A tryptophan, carried on a helix, is the landmark of this site on a bacterial GNAT family acetyltransferase, where helices, strands and loops all contribute to the surface. Every structure and outcome described here came from computation, and none was checked by experiment.

Target sequence: MIRKLQKEDLEEALLLWEEENIKAHDFINEDYWKNQMDSVREQLPQSTVYVYVNDKGQIVGFIGLIEDYIAGLFVKTTEQSKGIGKQLLDYVKNNKTKLTLEAFAKNKRAVAFYHREGFSIQDENIDEDTREKEFVMVWQRVERY

The minibinder's 63 residues formed a short strand, a loop and two helices.

Starting sequence: MRFRAGKPRKLARYVIGFLEEFSRRMKATGSEAERADLQRRYDHMTPFLARLLRRIEERAARQ

Folding the sequences together gives this model.
Amino acid sequence: MIRKLQKEDLEEALLLWEEENIKAHDFINEDYWKNQMDSVREQLPQSTVYVYVNDKGQIVGFIGLIEDYIAGLFVKTTEQSKGIGKQLLDYVKNNKTKLTLEAFAKNKRAVAFYHREGFSIQDENIDEDTREKEFVMVWQRVERY
Amino acid sequence: MRFRAGKPRKLARYVIGFLEEFSRRMKATGSEAERADLQRRYDHMTPFLARLLRRIEERAARQ
């Protein structure tokens, strides 16, 4: 079930954010993520966040947005390949004509996922903090003309 | 798949772009309902931008 993040969900979402970033980015020191926790805690309430809740009432994924920018999309590793990421993304696409995100080029799984979900690479940059290449990926709703 | 909370400069650039977009749309629209919606979103984002700019300044001071 997808619903909006509630105030009481904040710490659970932060732990998922930390764990999944560390797992997905073995090419980046885990302290990079841990050092951002206070910033993420401050910024999540200022964002639009939808959570995926399993049958046991646990948050197993979430998507965070600032307008048309996807700031993050996370699915718990043990729940991956169940279509949760697609469901979260489809949920936010319903009222959008364009979405933008950035993904590290070395995160092949995420890049492949976003390609399958209709995003295409529009630009590249080097992340100054990590010195890793990133793709700027964009989805636009298809219009016939 | 990542939240960009730890990159205030990058987030600030996106937020500034959205504020510019809202301002342009508010000038162009003939709909009071649309203008009011854009104004609410604009007003919601300005304190967020202020926090991002403060975070940027704090990080610069530590270097």

Swaps always refer to the binder. Each design was compared with the parent sequence, meaning the best one up to that point.

## Design 1

With p.Lys10Asn, predicted binding was weaker. Lys10, on the binder's first helix, had formed salt bridges with target Glu102 and Glu134. Losing its positive charge probably mattered, although the variant could not be placed reliably.

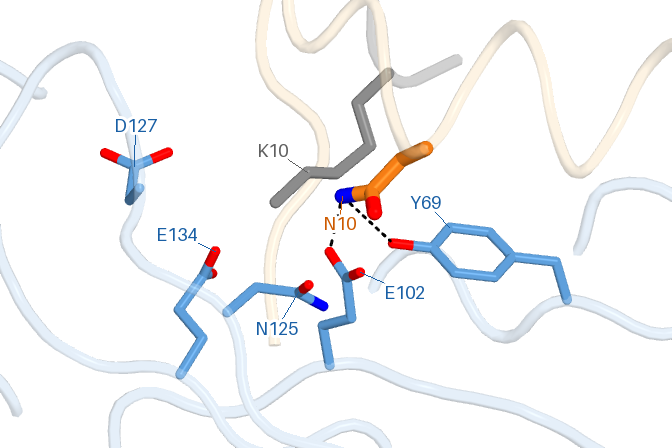
The p.Lys10Asn swap, old side chain gray and new orange, with target Glu102, Asp127 and Glu134 in blue. These views use one predicted model apiece and draw its polar contacts as dashes; some don't hold up in repeat predictions, and the text doesn't count them.

## Design 2

The strand swap p.Arg2Lys left predicted binding about the same and was not kept. Lysine preserved the contact with target Phe104 and the salt bridge to Glu134. Arginine's links to target Tyr32, Gly72 and Phe74 disappeared at little apparent cost.

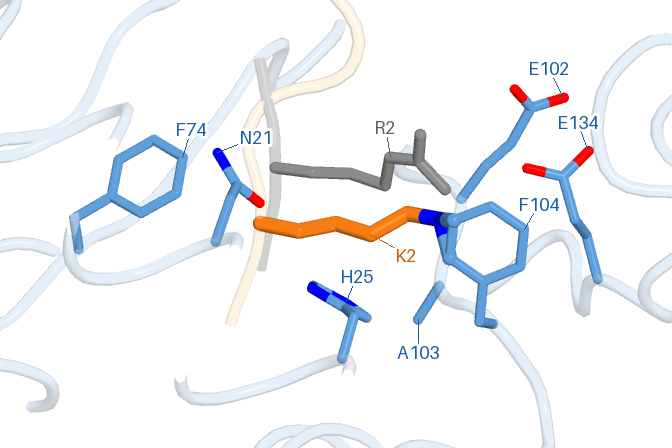
The p.Arg2Lys swap with target Phe74, Phe104 and Glu134.

## Design 3

The pair p.Lys10Asn/p.Leu52Ser was computed to be unfavorable. It again removed the lysine's charge, along with a second-helix leucine that had only grazed target Gln43. No dependable model of the complex emerged, and the serine's own effect remained unclear.

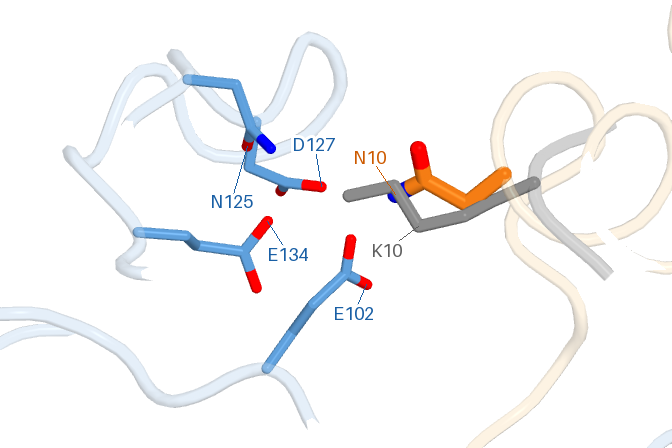
The p.Lys10Asn swap, overlaid on the parent's pose, with target Glu102 and Glu134.

## Design 4

The modelled interaction got stronger with p.Ala5Tyr, which entered the parent sequence. In the binder's loop, alanine had touched only target Val40 and Gln43. Tyrosine also reached target Trp17, Leu44, Gly64, Ala71 and Gly72, and hydrogen-bonded to Ser47. Its ring and hydroxyl seemingly suited a largely nonpolar pocket with one polar anchor.

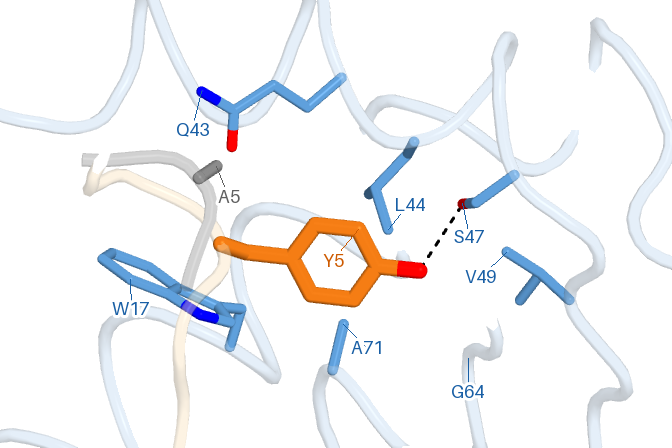
The p.Ala5Tyr swap with target Trp17, Leu44 and Ser47.

## Design 5

For p.Arg2Ser/p.Arg55Gln, predicted binding was stronger, and both swaps were carried forward. Binder Arg2 had by now settled against target His25 and Ala103; serine instead hydrogen-bonded to target Tyr114 and the backbone of Ile70, Leu73 and Glu102. On the binder's second helix, Gln55 replaced a salt bridge to target Glu42 with hydrogen bonds to Ser39, Glu42 and Gln43. Either network could have supplied the gain.

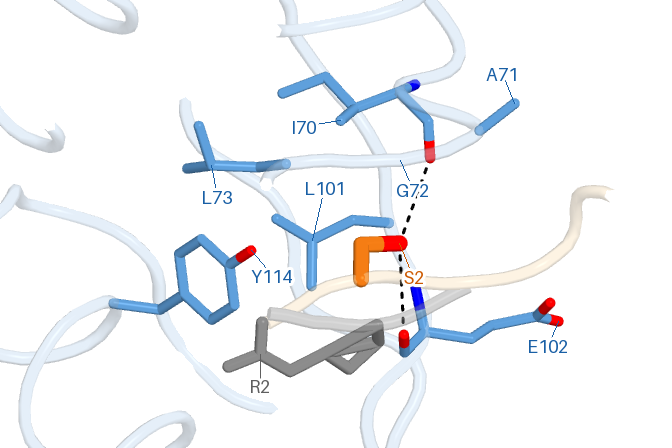
The p.Arg2Ser swap with target Ile70, Leu73, Glu102 and Tyr114.

## Design 6

On the first helix, p.Tyr14Lys was computed to be roughly neutral, so tyrosine stayed. Lysine still lay against target Tyr69 and replaced a hydrogen bond to Glu102 with a salt bridge. Binder Lys10 lost its own bridge to that glutamate, perhaps cancelling any benefit.

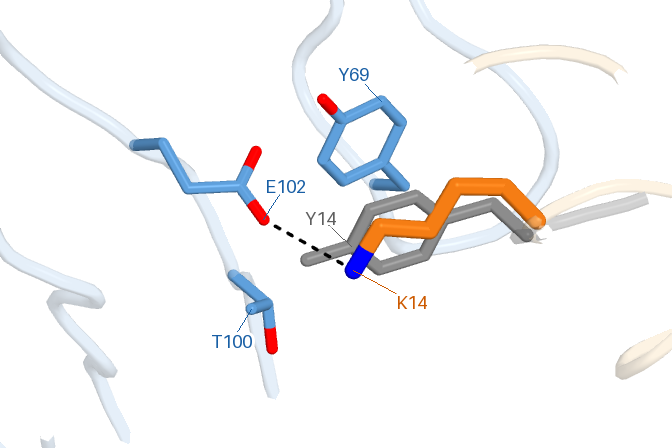
The p.Tyr14Lys swap with target Tyr69 and Glu102.

## Design 7

Together, p.Phe3Gly/p.Arg51Leu were computed to be favorable and joined the parent sequence. The strand gave up phenylalanine's contacts, including target Trp33, Phe74 and Phe104, while glycine made a backbone hydrogen bond with target Glu102. Binder Leu51 still touched target Glu42, without arginine's salt bridge. Glycine's flexibility may have helped the strand settle, but neither swap was tested alone.

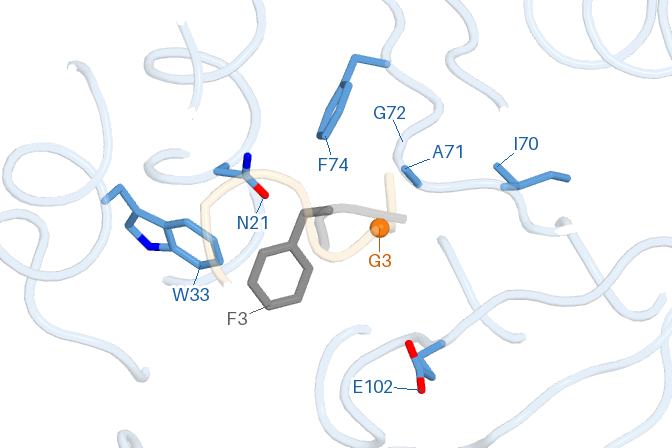
The p.Phe3Gly swap with target Trp33, Phe74 and Glu102.

## Design 8

Predicted binding was far weaker with p.Leu11Lys. This first-helix position kept its contact with target Gln43 and added Ile66, so the contacts did not explain the drop. The cost of partly burying a charge is one possibility.

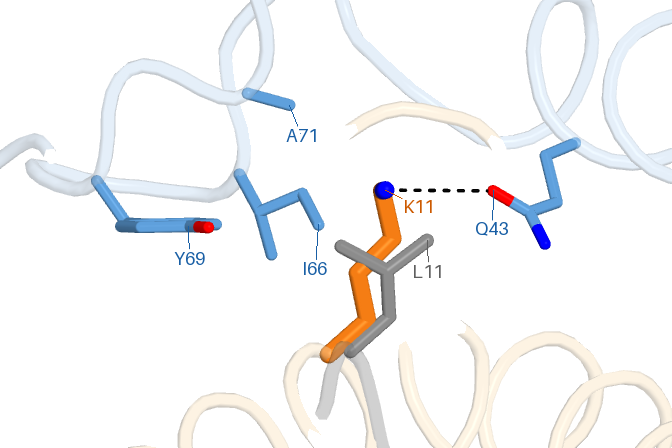
The p.Leu11Lys swap with target Gln43 and Ile66.

## Design 9

After p.Phe22His/p.Gln55Arg, the modelled interaction got much weaker. Histidine, on the first helix, lost phenylalanine's contact with target Glu67. Arginine traded glutamine's hydrogen bonds for a salt bridge to target Glu42, and binder Tyr14 let go of target Glu102. Either swap, or both, could have been responsible.

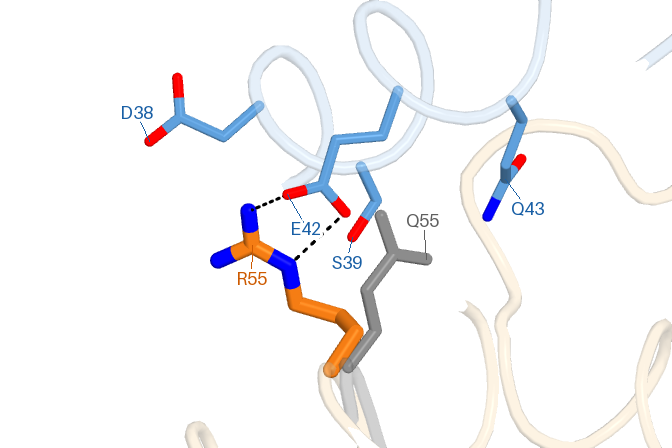
The p.Gln55Arg swap with target Ser39, Glu42 and Gln43.

## Design 10

The swap p.Arg59Lys made little difference to predicted binding and was set aside. Near the end of the second helix, arginine had hydrogen-bonded to target Ser39, which lysine merely brushed. That bond appeared dispensable.

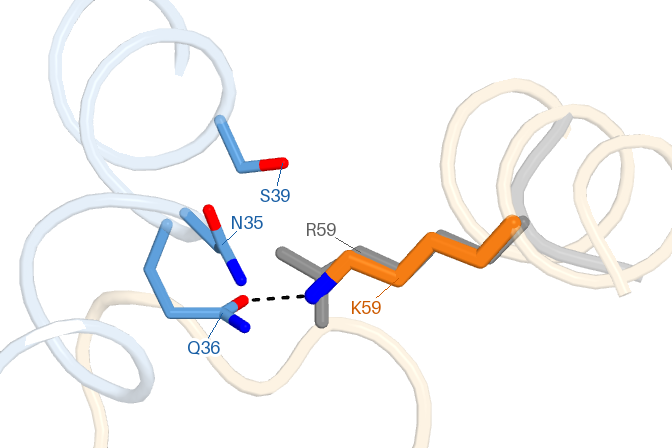
The p.Arg59Lys swap with target Gln36 and Ser39.

## Design 11

With p.Arg4Ser, predicted binding was stronger, giving a new parent sequence. This loop position lost contact with target Glu102, Phe104 and Glu134, kept its backbone bond to Ala71, and gained a hydrogen bond to Tyr69. Binder Lys7 now paired with target Glu134, and binder Lys10 with target Asp127. The smaller residue may have made room for the lysines to reach those acids.

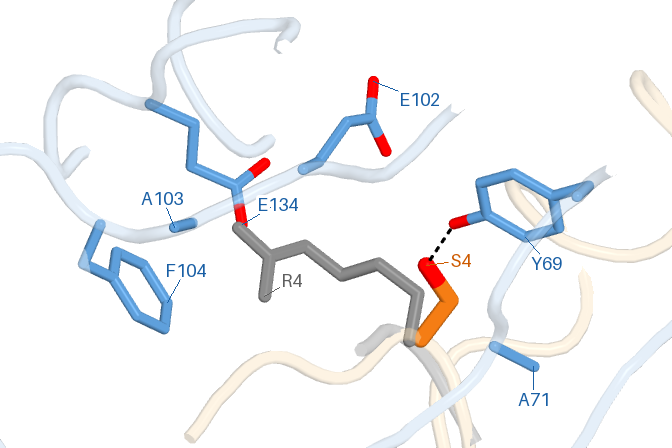
The p.Arg4Ser swap with target Tyr69, Ala71 and Glu134.

## Design 12

The loop swap p.Tyr5Gln was computed to be unfavorable. Glutamine hydrogen-bonded to target Trp17 but lost tyrosine's bond to Ser47 and its contacts with Gln43, Gly64 and Gly72. It probably filled the pocket less completely.

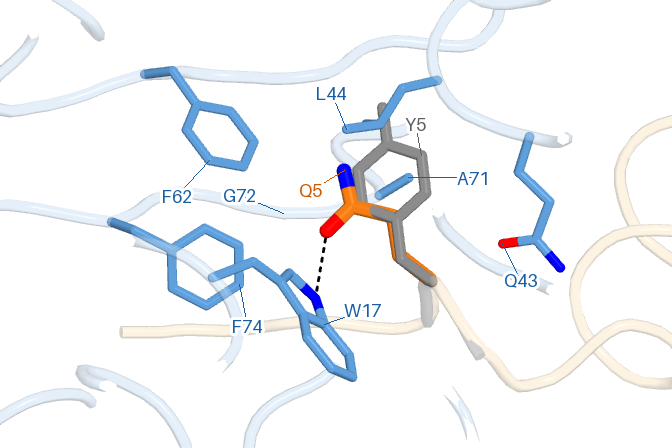
The p.Tyr5Gln swap with target Trp17, Leu44 and Ala71.

## Design 13

Predicted binding held about steady with p.Arg9Ile, and the parent sequence stood. The first helix lost a salt bridge to target Glu128, and isoleucine found no lasting partner. A new bridge between binder Arg59 and target Asp129 may have compensated.

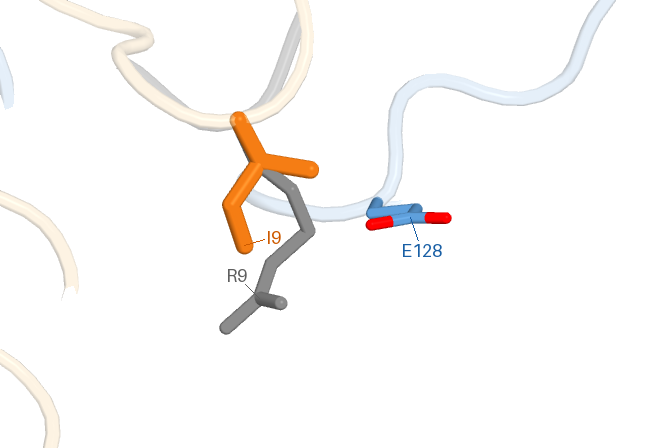
The p.Arg9Ile swap with target Glu128.

## Design 14

The combination p.Ser4Met/p.Leu52Tyr made the modelled interaction far weaker. Methionine still touched target Tyr69 but lacked serine's hydrogen bond, while tyrosine, like leucine, rested on target Gln43. Binder Ser2 also lost its backbone bond to target Leu73. Added bulk at either position may have disturbed the fit.

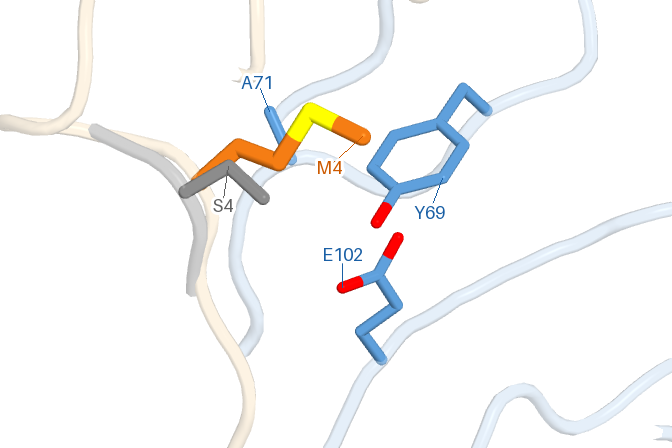
The p.Ser4Met swap with target Tyr69 and Ala71.

## Design 15

On the second helix, p.Phe48Val left predicted binding essentially unchanged and was not adopted. Valine kept contact with target Gln46 but no longer reached Gln43 or Ile66. Binder Met45 picked up target Ile66, suggesting that neighbors could cover for the missing ring.

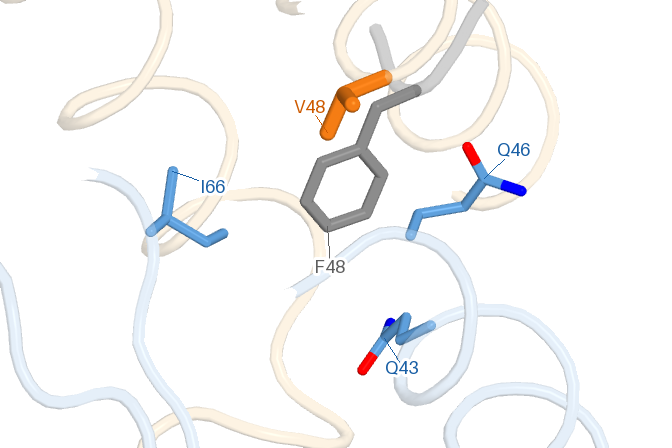
The p.Phe48Val swap with target Gln43, Gln46 and Ile66.

## Design 16

The pair p.Tyr5His/p.Phe22Ile was computed to be strongly unfavorable. Histidine retained a hydrogen bond to target Ser47 but lost Gln43 and Gly72, and isoleucine did not maintain phenylalanine's contact with target Glu67. Both designs that replaced binder Phe22 fared very poorly, though each included another swap.

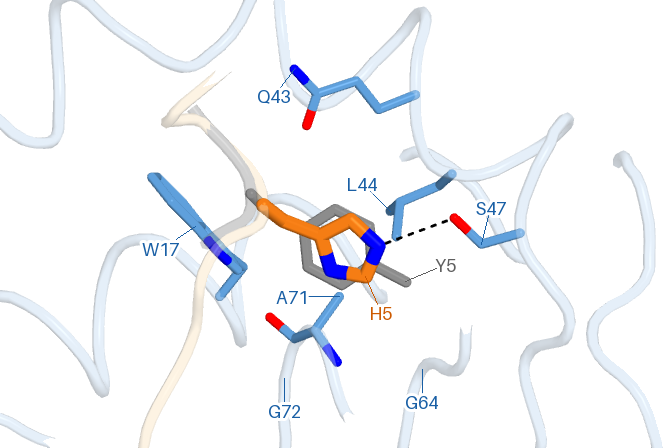
The p.Tyr5His swap with target Trp17, Ser47 and Ala71.

## Design 17

With p.Tyr5Gln/p.Lys7Asn, predicted binding was weaker. Of tyrosine's pocket partners, glutamine kept only target Trp17 and Ala71. Farther along the loop, asparagine replaced salt bridges to target Asp127 and Glu134 with a hydrogen bond to Asp127. The glutamine swap had been unfavorable alone, so the lysine's importance remained uncertain.

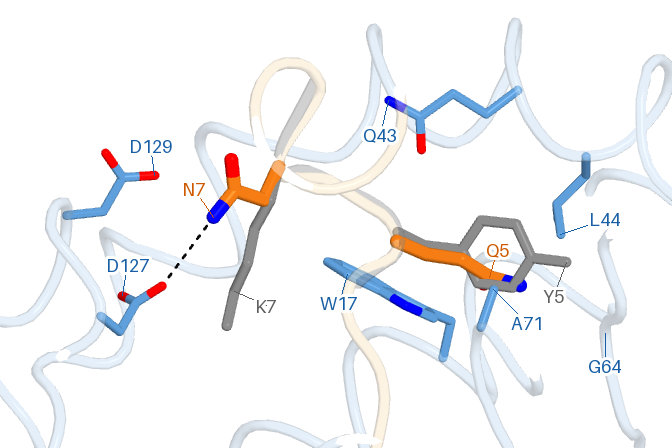
The p.Tyr5Gln/p.Lys7Asn swaps with target Trp17, Ala71 and Asp127.

## What the predictions favored

Design 11 was the best overall, with far stronger predicted binding than the start. It carried p.Arg2Ser/p.Phe3Gly/p.Arg4Ser/p.Ala5Tyr/p.Arg51Leu/p.Arg55Gln.

Final sequence: MSGSYGKPRKLARYVIGFLEEFSRRMKATGSEAERADLQRRYDHMTPFLALLLRQIEERAARQ

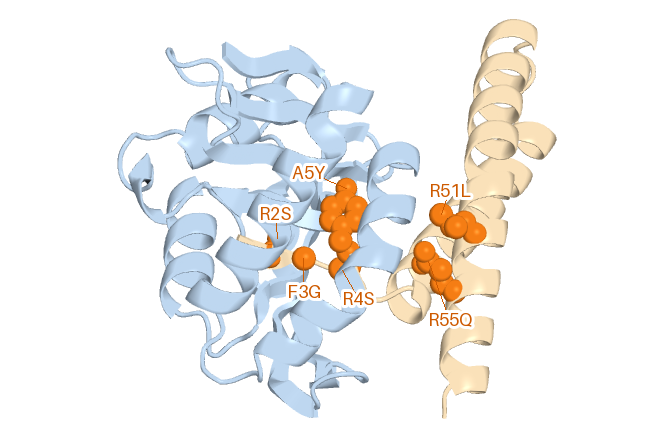
The final complex, target pale blue and binder pale orange, with side chains that differ from the start as orange spheres.

The predictions favored tyrosine at binder position 5, filling the pocket beside target Trp17 and bonding to Ser47, and a small polar residue at position 4 beside target Tyr69. They also favored lysine at binder position 10, facing the acidic patch of target Glu102, Asp127 and Glu134, and nonpolar leucine at position 11. Support for binder Ser2, Gly3, Phe22, Leu51 and Gln55 came only from paired swaps, while positions 9, 14, 48 and 59 each tolerated the one replacement tried.

By these predictions, the things to avoid in a binder were a smaller side chain at position 5, loss of the charge at 10 and a lysine at 11. Less certainly, they argued against extra bulk at 4 and 52 together, and against giving up the phenylalanine at 22.